# Nanobody variants against a periplasmic mercury ion-binding protein

The target is a periplasmic mercury ion-binding protein from Psychromonas, or possibly one domain of it. The site is a largely nonpolar patch of loop and helix, bordered by polar and charged side chains. All structures and binding effects described here are model predictions, not experimental findings.

Target sequence: MKKIFIILSLLMMANISLAAEQTVSLNVPTMTCPVCPFTVEKALKGVDGVISADVSFVGKMAKVTFDDQKITAAALTAATKNAGYPSTLKN

Starting nanobody sequence: QVQLVESGGGLVQAGGSLRLSCAASGRSFSDYSVGWFRQAPGKERESVAAIDWDGGSPHYADSVKGRFTISRDNSKNTVYLQMNSLKPEDTAVYYCAANALTSESSGKAIYYWGQGTQVTVSS

Predicted complex (target, then binder):
Amino acid sequence: MKKIFIILSLLMMANISLAAEQTVSLNVPTMTCPVCPFTVEKALKGVDGVISADVSFVGKMAKVTFDDQKITAAALTAATKNAGYPSTLKN
Amino acid sequence: QVQLVESGGGLVQAGGSLRLSCAASGRSFSDYSVGWFRQAPGKERESVAAIDWDGGSPHYADSVKGRFTISRDNSKNTVYLQMNSLKPEDTAVYYCAANALTSESSGKAIYYWGQGTQVTVSS
């Protein structure tokens, strides 16, 4: 009984840890100025639950890693839209 | 048409300093947003620093904050990048780029790129 509970707890902790982090790419076509990528980066990094944001000016794209138990990708697209840079989730 | 010419690159030891200049050939540079970008061999060109036309708060990549300072002198049609405490990972070709807003170009891509200047930081 105790050994079965310990094994089940370890599996749940491992699964929870694996499911807590997700990376997505956003297409941000309106980043057309030298300042624009910094504004986008600041908007994304300001969302509670974002772990990292790597903004590519040349690619018109942002690669965002986030805690998927705190937020969804919709929070990311909302943040860039509110900053004046509408984005779409890239499949 | 505006042409951008970067200068001030070179070979420098780690911990050293360089000042890059981006001079515009043309009449007015004062209404342009200007940025510095860099590209190391085999890597994507990345944003380093940028300053808007009105001299608002400059912006910096996290990797260069506290070490690099962007400034502009509109009377000389020139933007500068002061690079202090240089590291080997700062080795790249540095490009300046400029975009001006007009009724036709609002929301459009960067119109002008310089040819680049090499910065090499030896360990």

Numbering runs sequentially along each chain, without an antibody scheme. The site includes target Thr32, Cys33, Pro34, Phe57 and Val58 in loops, Val35, Phe38, Glu41 and Lys45 in helix, and Ser56 on a strand. The nanobody meets it with its framework and its three binding loops, CDR1 to CDR3.

Each trial makes replacements in the template, the best design so far, and is compared with it. The starting nanobody is the first template.

## Trial 1: Ser33Val + Ala50Gly + Asn99Arg

This variant is expected to be a much weaker binder. In the template, Ser33 of CDR1 rests on target Pro34, Ala50 of CDR2 packs against target Pro34, Val35 and Phe38, and Asn99 of CDR3 touches target Cys33 and hydrogen-bonds to the Thr32 backbone. The variant cannot be placed reliably. Glycine removes a packing methyl group while valine and arginine add bulk, and any of these could be responsible.

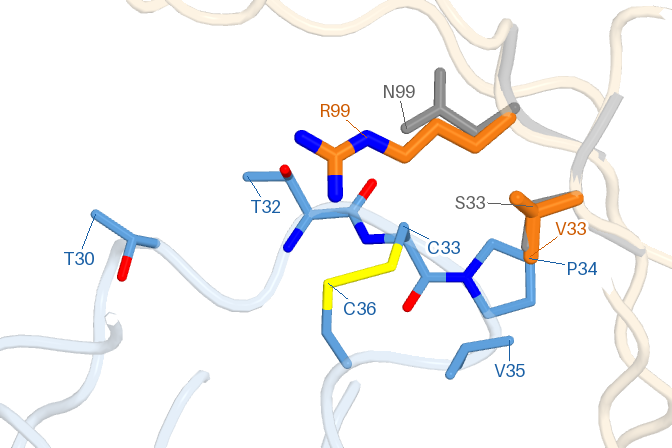
Asn99Arg and Ser33Val overlaid on the template pose near target Thr32, Cys33 and Pro34, with old side chains gray, new ones orange and target residues blue. Only one of the repeated predictions is pictured each time, with dashes for its possible hydrogen bonds; the text counts only contacts that most of the models share.

## Trial 2: Ser33Gly + Ile51Val + His59Tyr + Lys108Asn

These replacements are predicted to be very damaging, and no dependable binding arrangement emerges. Template His59, in CDR2, lies against target Val35 and Phe38, where tyrosine may be too large. Glycine removes the side chain that met target Pro34. Binder Ile51 only grazes the target, and Lys108 has no lasting contact.

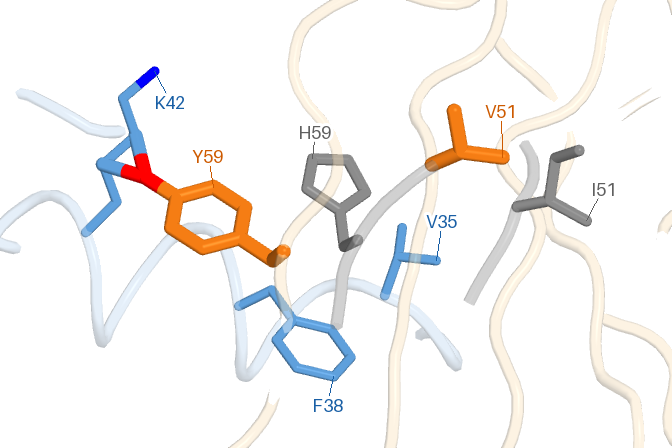
His59Tyr and Ile51Val beside target Val35, Phe38 and Lys42.

## Trial 3: Ile51Asn + His59Val

The modelled interface deteriorates. Binder Val59 still meets target Phe38 but loses Val35, suggesting that it is too short to cover both as histidine does. Binder Asn51 brushes target Val35 just as isoleucine did, though its polarity could also unsettle CDR2.

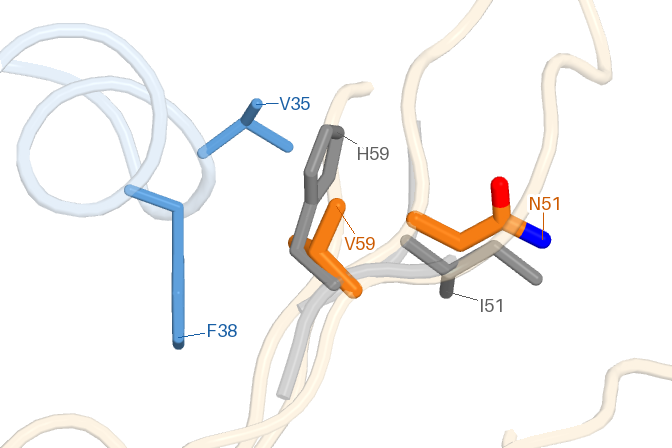
His59Val and Ile51Asn with target Val35 and Phe38.

## Trial 4: Ser103Glu + Lys108Asp + Tyr111Phe

Together, these CDR3 replacements are predicted to boost binding greatly. Binder Tyr111 had no stable contact, whereas Phe111 packs against target Thr32, Cys33, Pro34 and Phe57. Without its hydroxyl, the ring probably settles more easily into this mostly nonpolar surface. Positions 103 and 108 stay off the target, but their added negative charge may contribute. All three replacements enter the template.

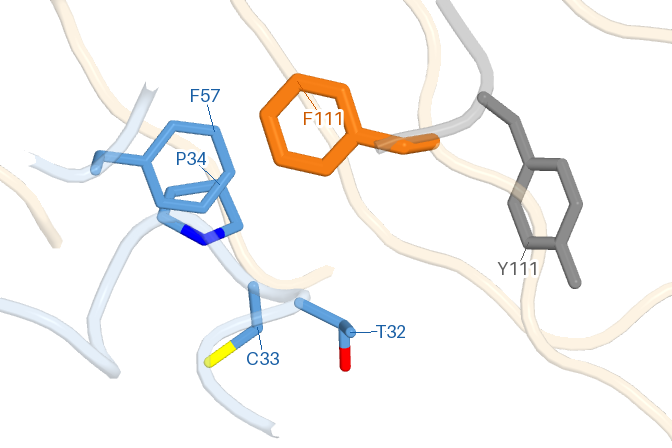
Tyr111Phe next to target Thr32, Cys33, Pro34 and Phe57.

## Trial 5: Ser33Met + Gly35Tyr + Ile51Leu + Phe111Asp

By the model, this variant is far less likely to bind, and its position on the target is uncertain. Aspartate puts a charge where the Phe111 ring covered target Pro34 and Phe57. Binder Ser33 and Gly35 skim target Pro34, so methionine and tyrosine may crowd it. The exchange at peripheral Ile51 is milder.

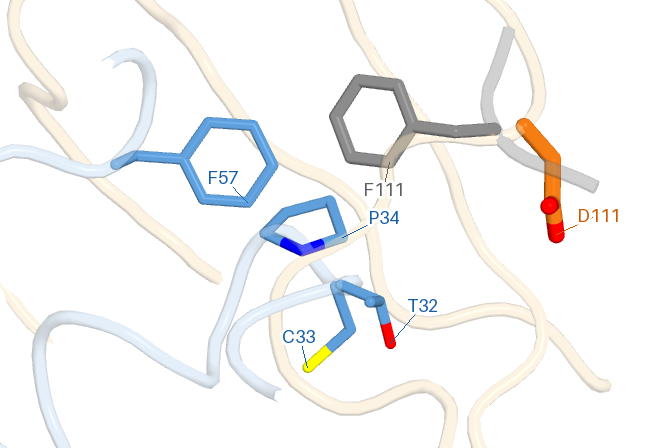
Phe111Asp overlaid on the template pose, with target Thr32, Cys33, Pro34 and Phe57.

## Trial 6: Ile51Val + Ala98Pro + Asn99Asp + Phe111Pro

A much weaker binder is expected, with no reliable pose. Proline at 111 removes the ring lying against target Pro34 and Phe57, and the two new prolines could distort the base of CDR3. Aspartate also replaces the binder amide that bonded to the target Thr32 backbone. These effects cannot be separated from each other or from Ile51Val.

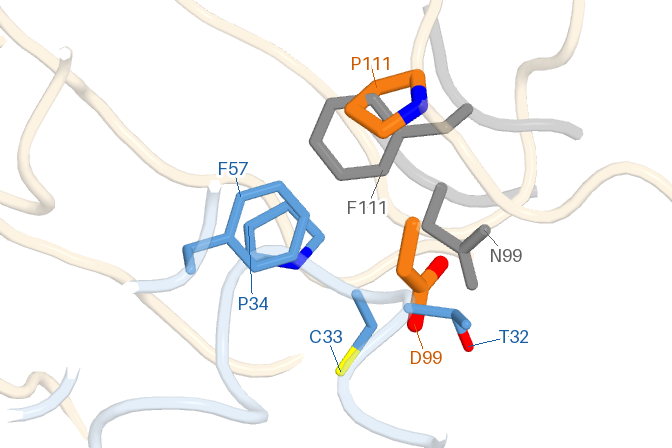
Phe111Pro and Asn99Asp superimposed on the template pose near target Thr32, Cys33, Pro34 and Phe57.

## Trial 7: Phe29Tyr + Asp52Glu + Asn99Ser + Leu101Arg

This combination is predicted to be advantageous. Binder Ser99 keeps the contact with target Cys33 but gives up the hydrogen bond to Thr32, so that bond appears dispensable. Glu52 of CDR2 packs against target Val35 as aspartate did, and positions 29 and 101 remain out of contact. The contacts do not explain the gain. All four replacements are carried forward.

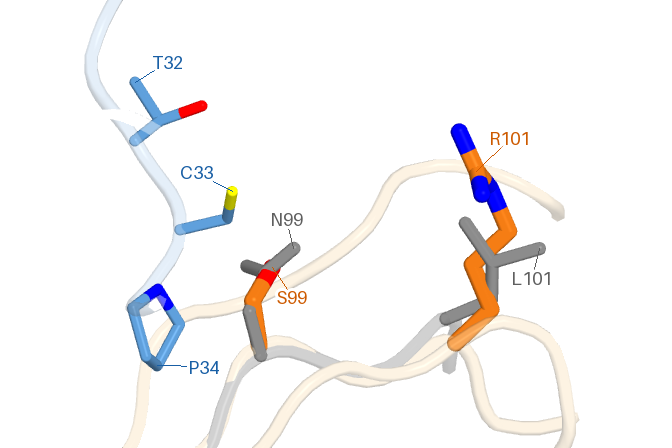
Asn99Ser and Leu101Arg near target Thr32, Cys33 and Pro34.

## Trial 8: Val34Ile + Gly35Ser + Glu52Phe + Ala97Pro

Binding is predicted to diminish sharply, and the model finds no convincing complex. Binder Val34, Gly35 and Ala97 all lie at the fringe of target Pro34, where extra atoms or a stiffer backbone may disturb the fit. Phenylalanine also adds bulk where Glu52 met target Val35.

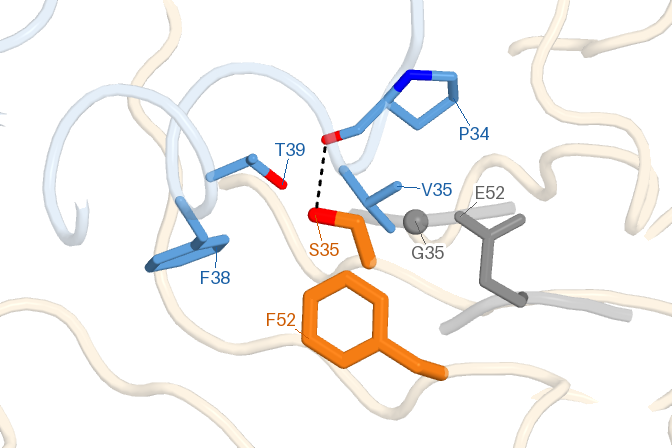
Glu52Phe and Gly35Ser with target Pro34, Val35 and Phe38.

## Trial 9: Gly35Asn + Ala50Val + Ala98Leu

The model makes this variant much less likely to bind. Every replacement enlarges a small binder residue near target Pro34, including Ala50, which also meets target Val35 and Phe38. No trustworthy pose remains, plausibly because the proline no longer has room.

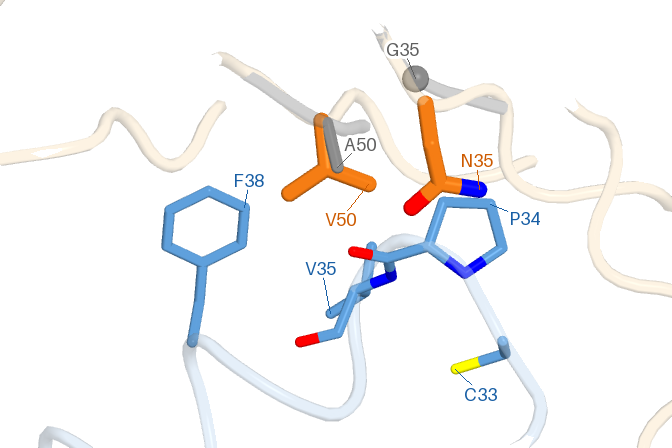
Ala50Val and Gly35Asn laid over the template pose beside target Pro34, Val35 and Phe38.

## Trial 10: Glu52Leu + His59Arg

Here the modelled interface deteriorates severely. Binder Leu52 preserves packing with target Val35, but Arg59 retains only Phe38. Valine at 59 lost the same Val35 contact, so histidine's compact ring may matter more than length alone. The pair also makes CDR2 more positive, which could add to the penalty.

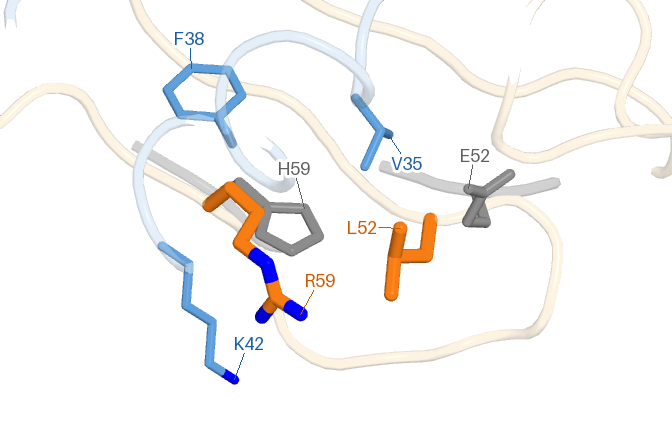
His59Arg and Glu52Leu alongside target Val35, Phe38 and Lys42.

## Trial 11: Asp31Leu + Phe111Leu

This variant is expected to be a stronger binder. Leu111 holds target Pro34 and Phe57 while releasing Thr32 and Cys33, and binder Ser33 now packs against target Cys33. The smaller nonpolar side chain may let CDR1 settle closer. Position 31 has no regular contact before or after, though an indirect effect is possible. Both replacements join the template.

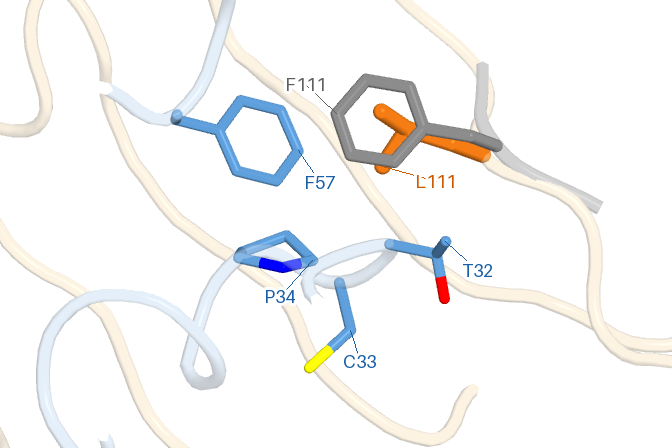
Phe111Leu among target Thr32, Cys33, Pro34 and Phe57.

## Trial 12: Ser57Pro + Leu111Phe

The pair is predicted to be tolerated, with binding about unchanged. Binder Phe111 regains target Thr32 and Cys33 alongside Pro34 and Phe57, while binder position 57 stays clear of the target. Leucine and phenylalanine both seem to suit this patch, so the preceding gain may not be due to Leu111. The template is kept.

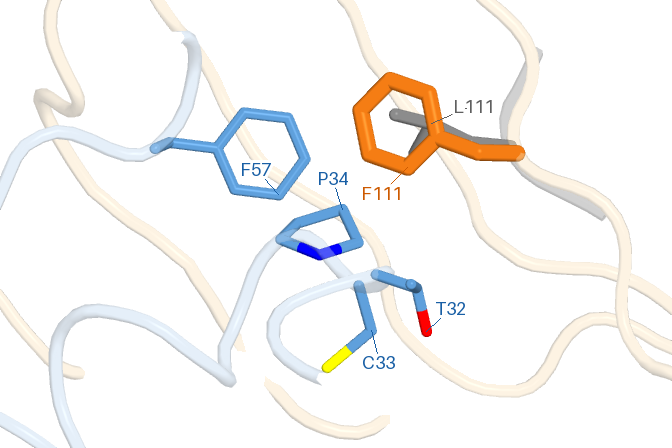
Leu111Phe facing target Thr32, Cys33, Pro34 and Phe57.

## Trial 13: Glu52Asp + Ser99Asp + Asp108Lys + Leu111Tyr

This set is predicted to be highly damaging. Binder Tyr111 touches target Phe57 but loses Pro34, consistent with a hydroxyl being awkward here. Binder Ser33 loses both its packing on target Cys33 and the hydrogen bond it makes to the Val35 backbone in the template. Contacts at binder positions 52 and 99 are unchanged, and the charge reversal at 108 lies off the interface.

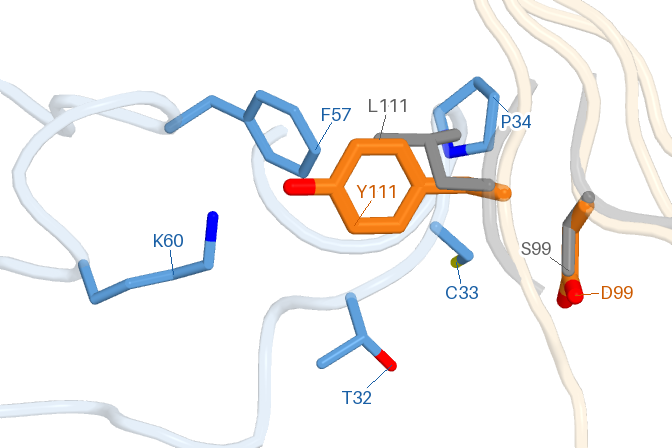
Leu111Tyr and Ser99Asp near target Cys33, Pro34 and Phe57.

## Trial 14: Ser33Phe + Ala50Leu + His59Val

Predicted binding diminishes greatly, leaving no well-defined pose. Phenylalanine cannot reproduce the side-chain hydrogen bond of binder Ser33, and both it and Leu50 add bulk against target Pro34 and Val35. Valine at 59 has already failed to cover target Val35 in another variant.

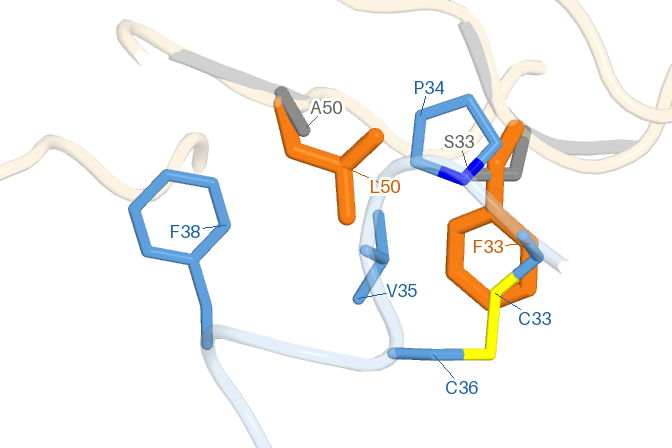
Ala50Leu and Ser33Phe overlaid on the template pose near target Cys33, Pro34, Val35 and Phe38.

## Trial 15: Ser33Leu + Ile51Asp + Glu52Tyr + Leu111Tyr

The result is expected to be a far weaker binder, and the model cannot settle on a placement. Leucine removes the Ser33 hydroxyl near the target Val35 backbone, while Tyr111 brings a hydroxyl toward target Pro34 and Phe57. A new charge at binder position 51 and a ring at 52 could also disturb CDR2.

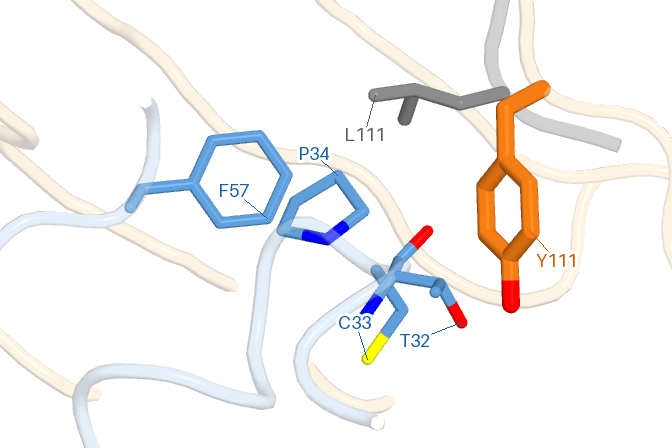
Leu111Tyr superimposed on the template pose with target Thr32, Cys33, Pro34 and Phe57.

## Trial 16: Ser99Asp + Ile110Lys

Predicted binding stays about level, so the template stands. Binder Asp99 packs against target Cys33 as serine did, and position 110 remains out of contact. Binder Ser33 loses its Cys33 packing and Val35 hydrogen bond without evident cost. Neither that loss nor Asp99 therefore seems enough to explain trial 13.

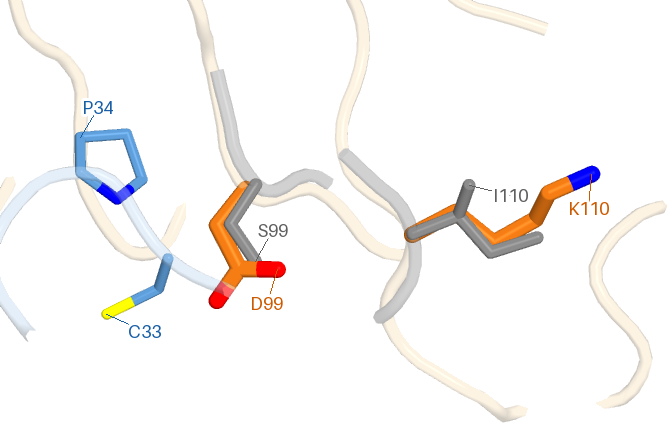
Ser99Asp and Ile110Lys beside target Cys33 and Pro34.

## Trial 17: Glu52Asp + Ser99Asn + Arg101Leu + Leu111Tyr

The modelled interface deteriorates markedly. Binder Asn99 restores the hydrogen bond to target Thr32, and framework Arg45 gains target Val58, but Tyr111 trades target Pro34 and Phe57 for Thr32. Binder Ser33 again loses its contacts. Uncovering the nonpolar patch is a likely cause, although this trial also reverses three replacements from the gain in trial 7.

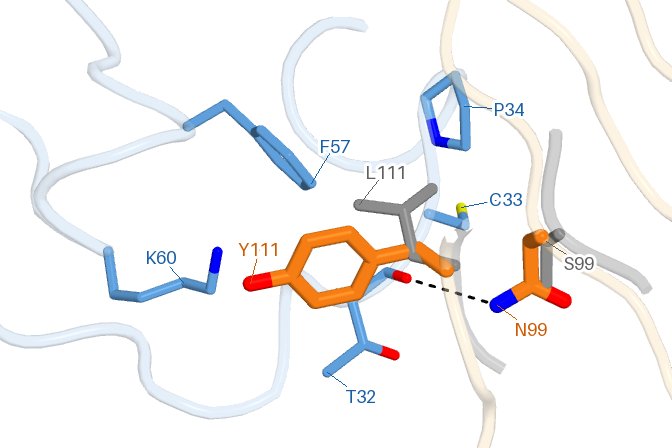
Leu111Tyr and Ser99Asn with target Thr32, Cys33, Pro34 and Phe57.

## Trial 18: Ser33Phe + Val34Phe + Ala50Trp + Ser99Tyr

With these replacements the nanobody is far less likely to bind, by the model, and no credible pose appears. Four aromatic rings replace compact binder side chains lying around target Cys33, Pro34 and Val35. Overcrowding is the simplest interpretation.

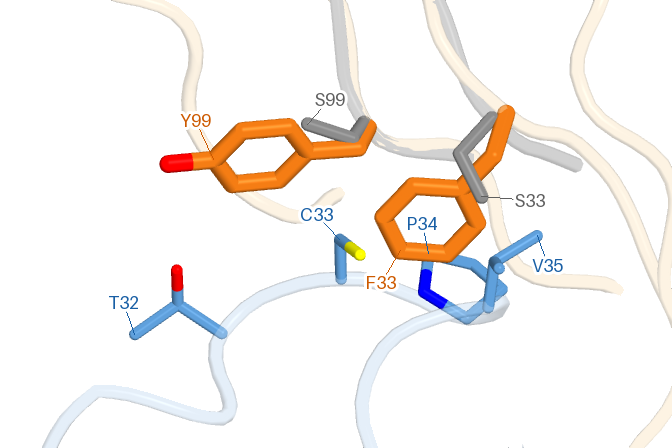
Ser99Tyr and Ser33Phe laid over the template pose near target Thr32, Cys33, Pro34 and Val35.

## What the target wants from a binder

The best design is the template from trial 11, carrying Phe29Tyr + Asp31Leu + Asp52Glu + Asn99Ser + Leu101Arg + Ser103Glu + Lys108Asp + Tyr111Leu. It is expected to be a much stronger binder than the starting nanobody, and its interface is modelled with confidence.

Final sequence: QVQLVESGGGLVQAGGSLRLSCAASGRSYSLYSVGWFRQAPGKERESVAAIEWDGGSPHYADSVKGRFTISRDNSKNTVYLQMNSLKPEDTAVYYCAASARTEESSGDAILYWGQGTQVTVSS

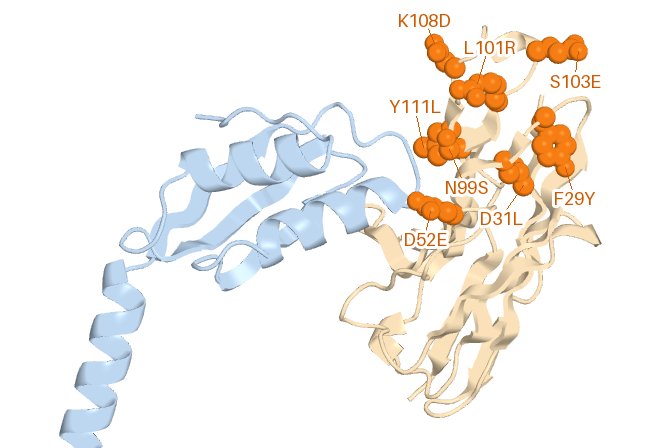
The whole final complex, with the target pale blue, the binder pale orange and side chains that differ from the start as orange spheres.

The predictions favor nonpolar cover for target Pro34 and Phe57. Leucine or phenylalanine at binder position 111 supplies it, alongside framework Phe37, while Trp113 also meets Phe57. His59 spans target Val35 and Phe38, which neither valine nor arginine manages.

Around target Cys33 to Val35, they favor small binder residues: Ser33, Gly35, Ala50, and serine or aspartate at 99. Elsewhere in the framework, Ser47 meets target Phe38, Glu44 hydrogen-bonds to target Ser56, and Asp62 forms a salt bridge with target Lys45 despite the nearby like charge of Glu41. These framework contacts go untested.

Because replacements always come in groups, each preference is an inference. The predictions argue against added bulk around target Pro34, against giving up His59, and against tyrosine, aspartate or proline at binder position 111.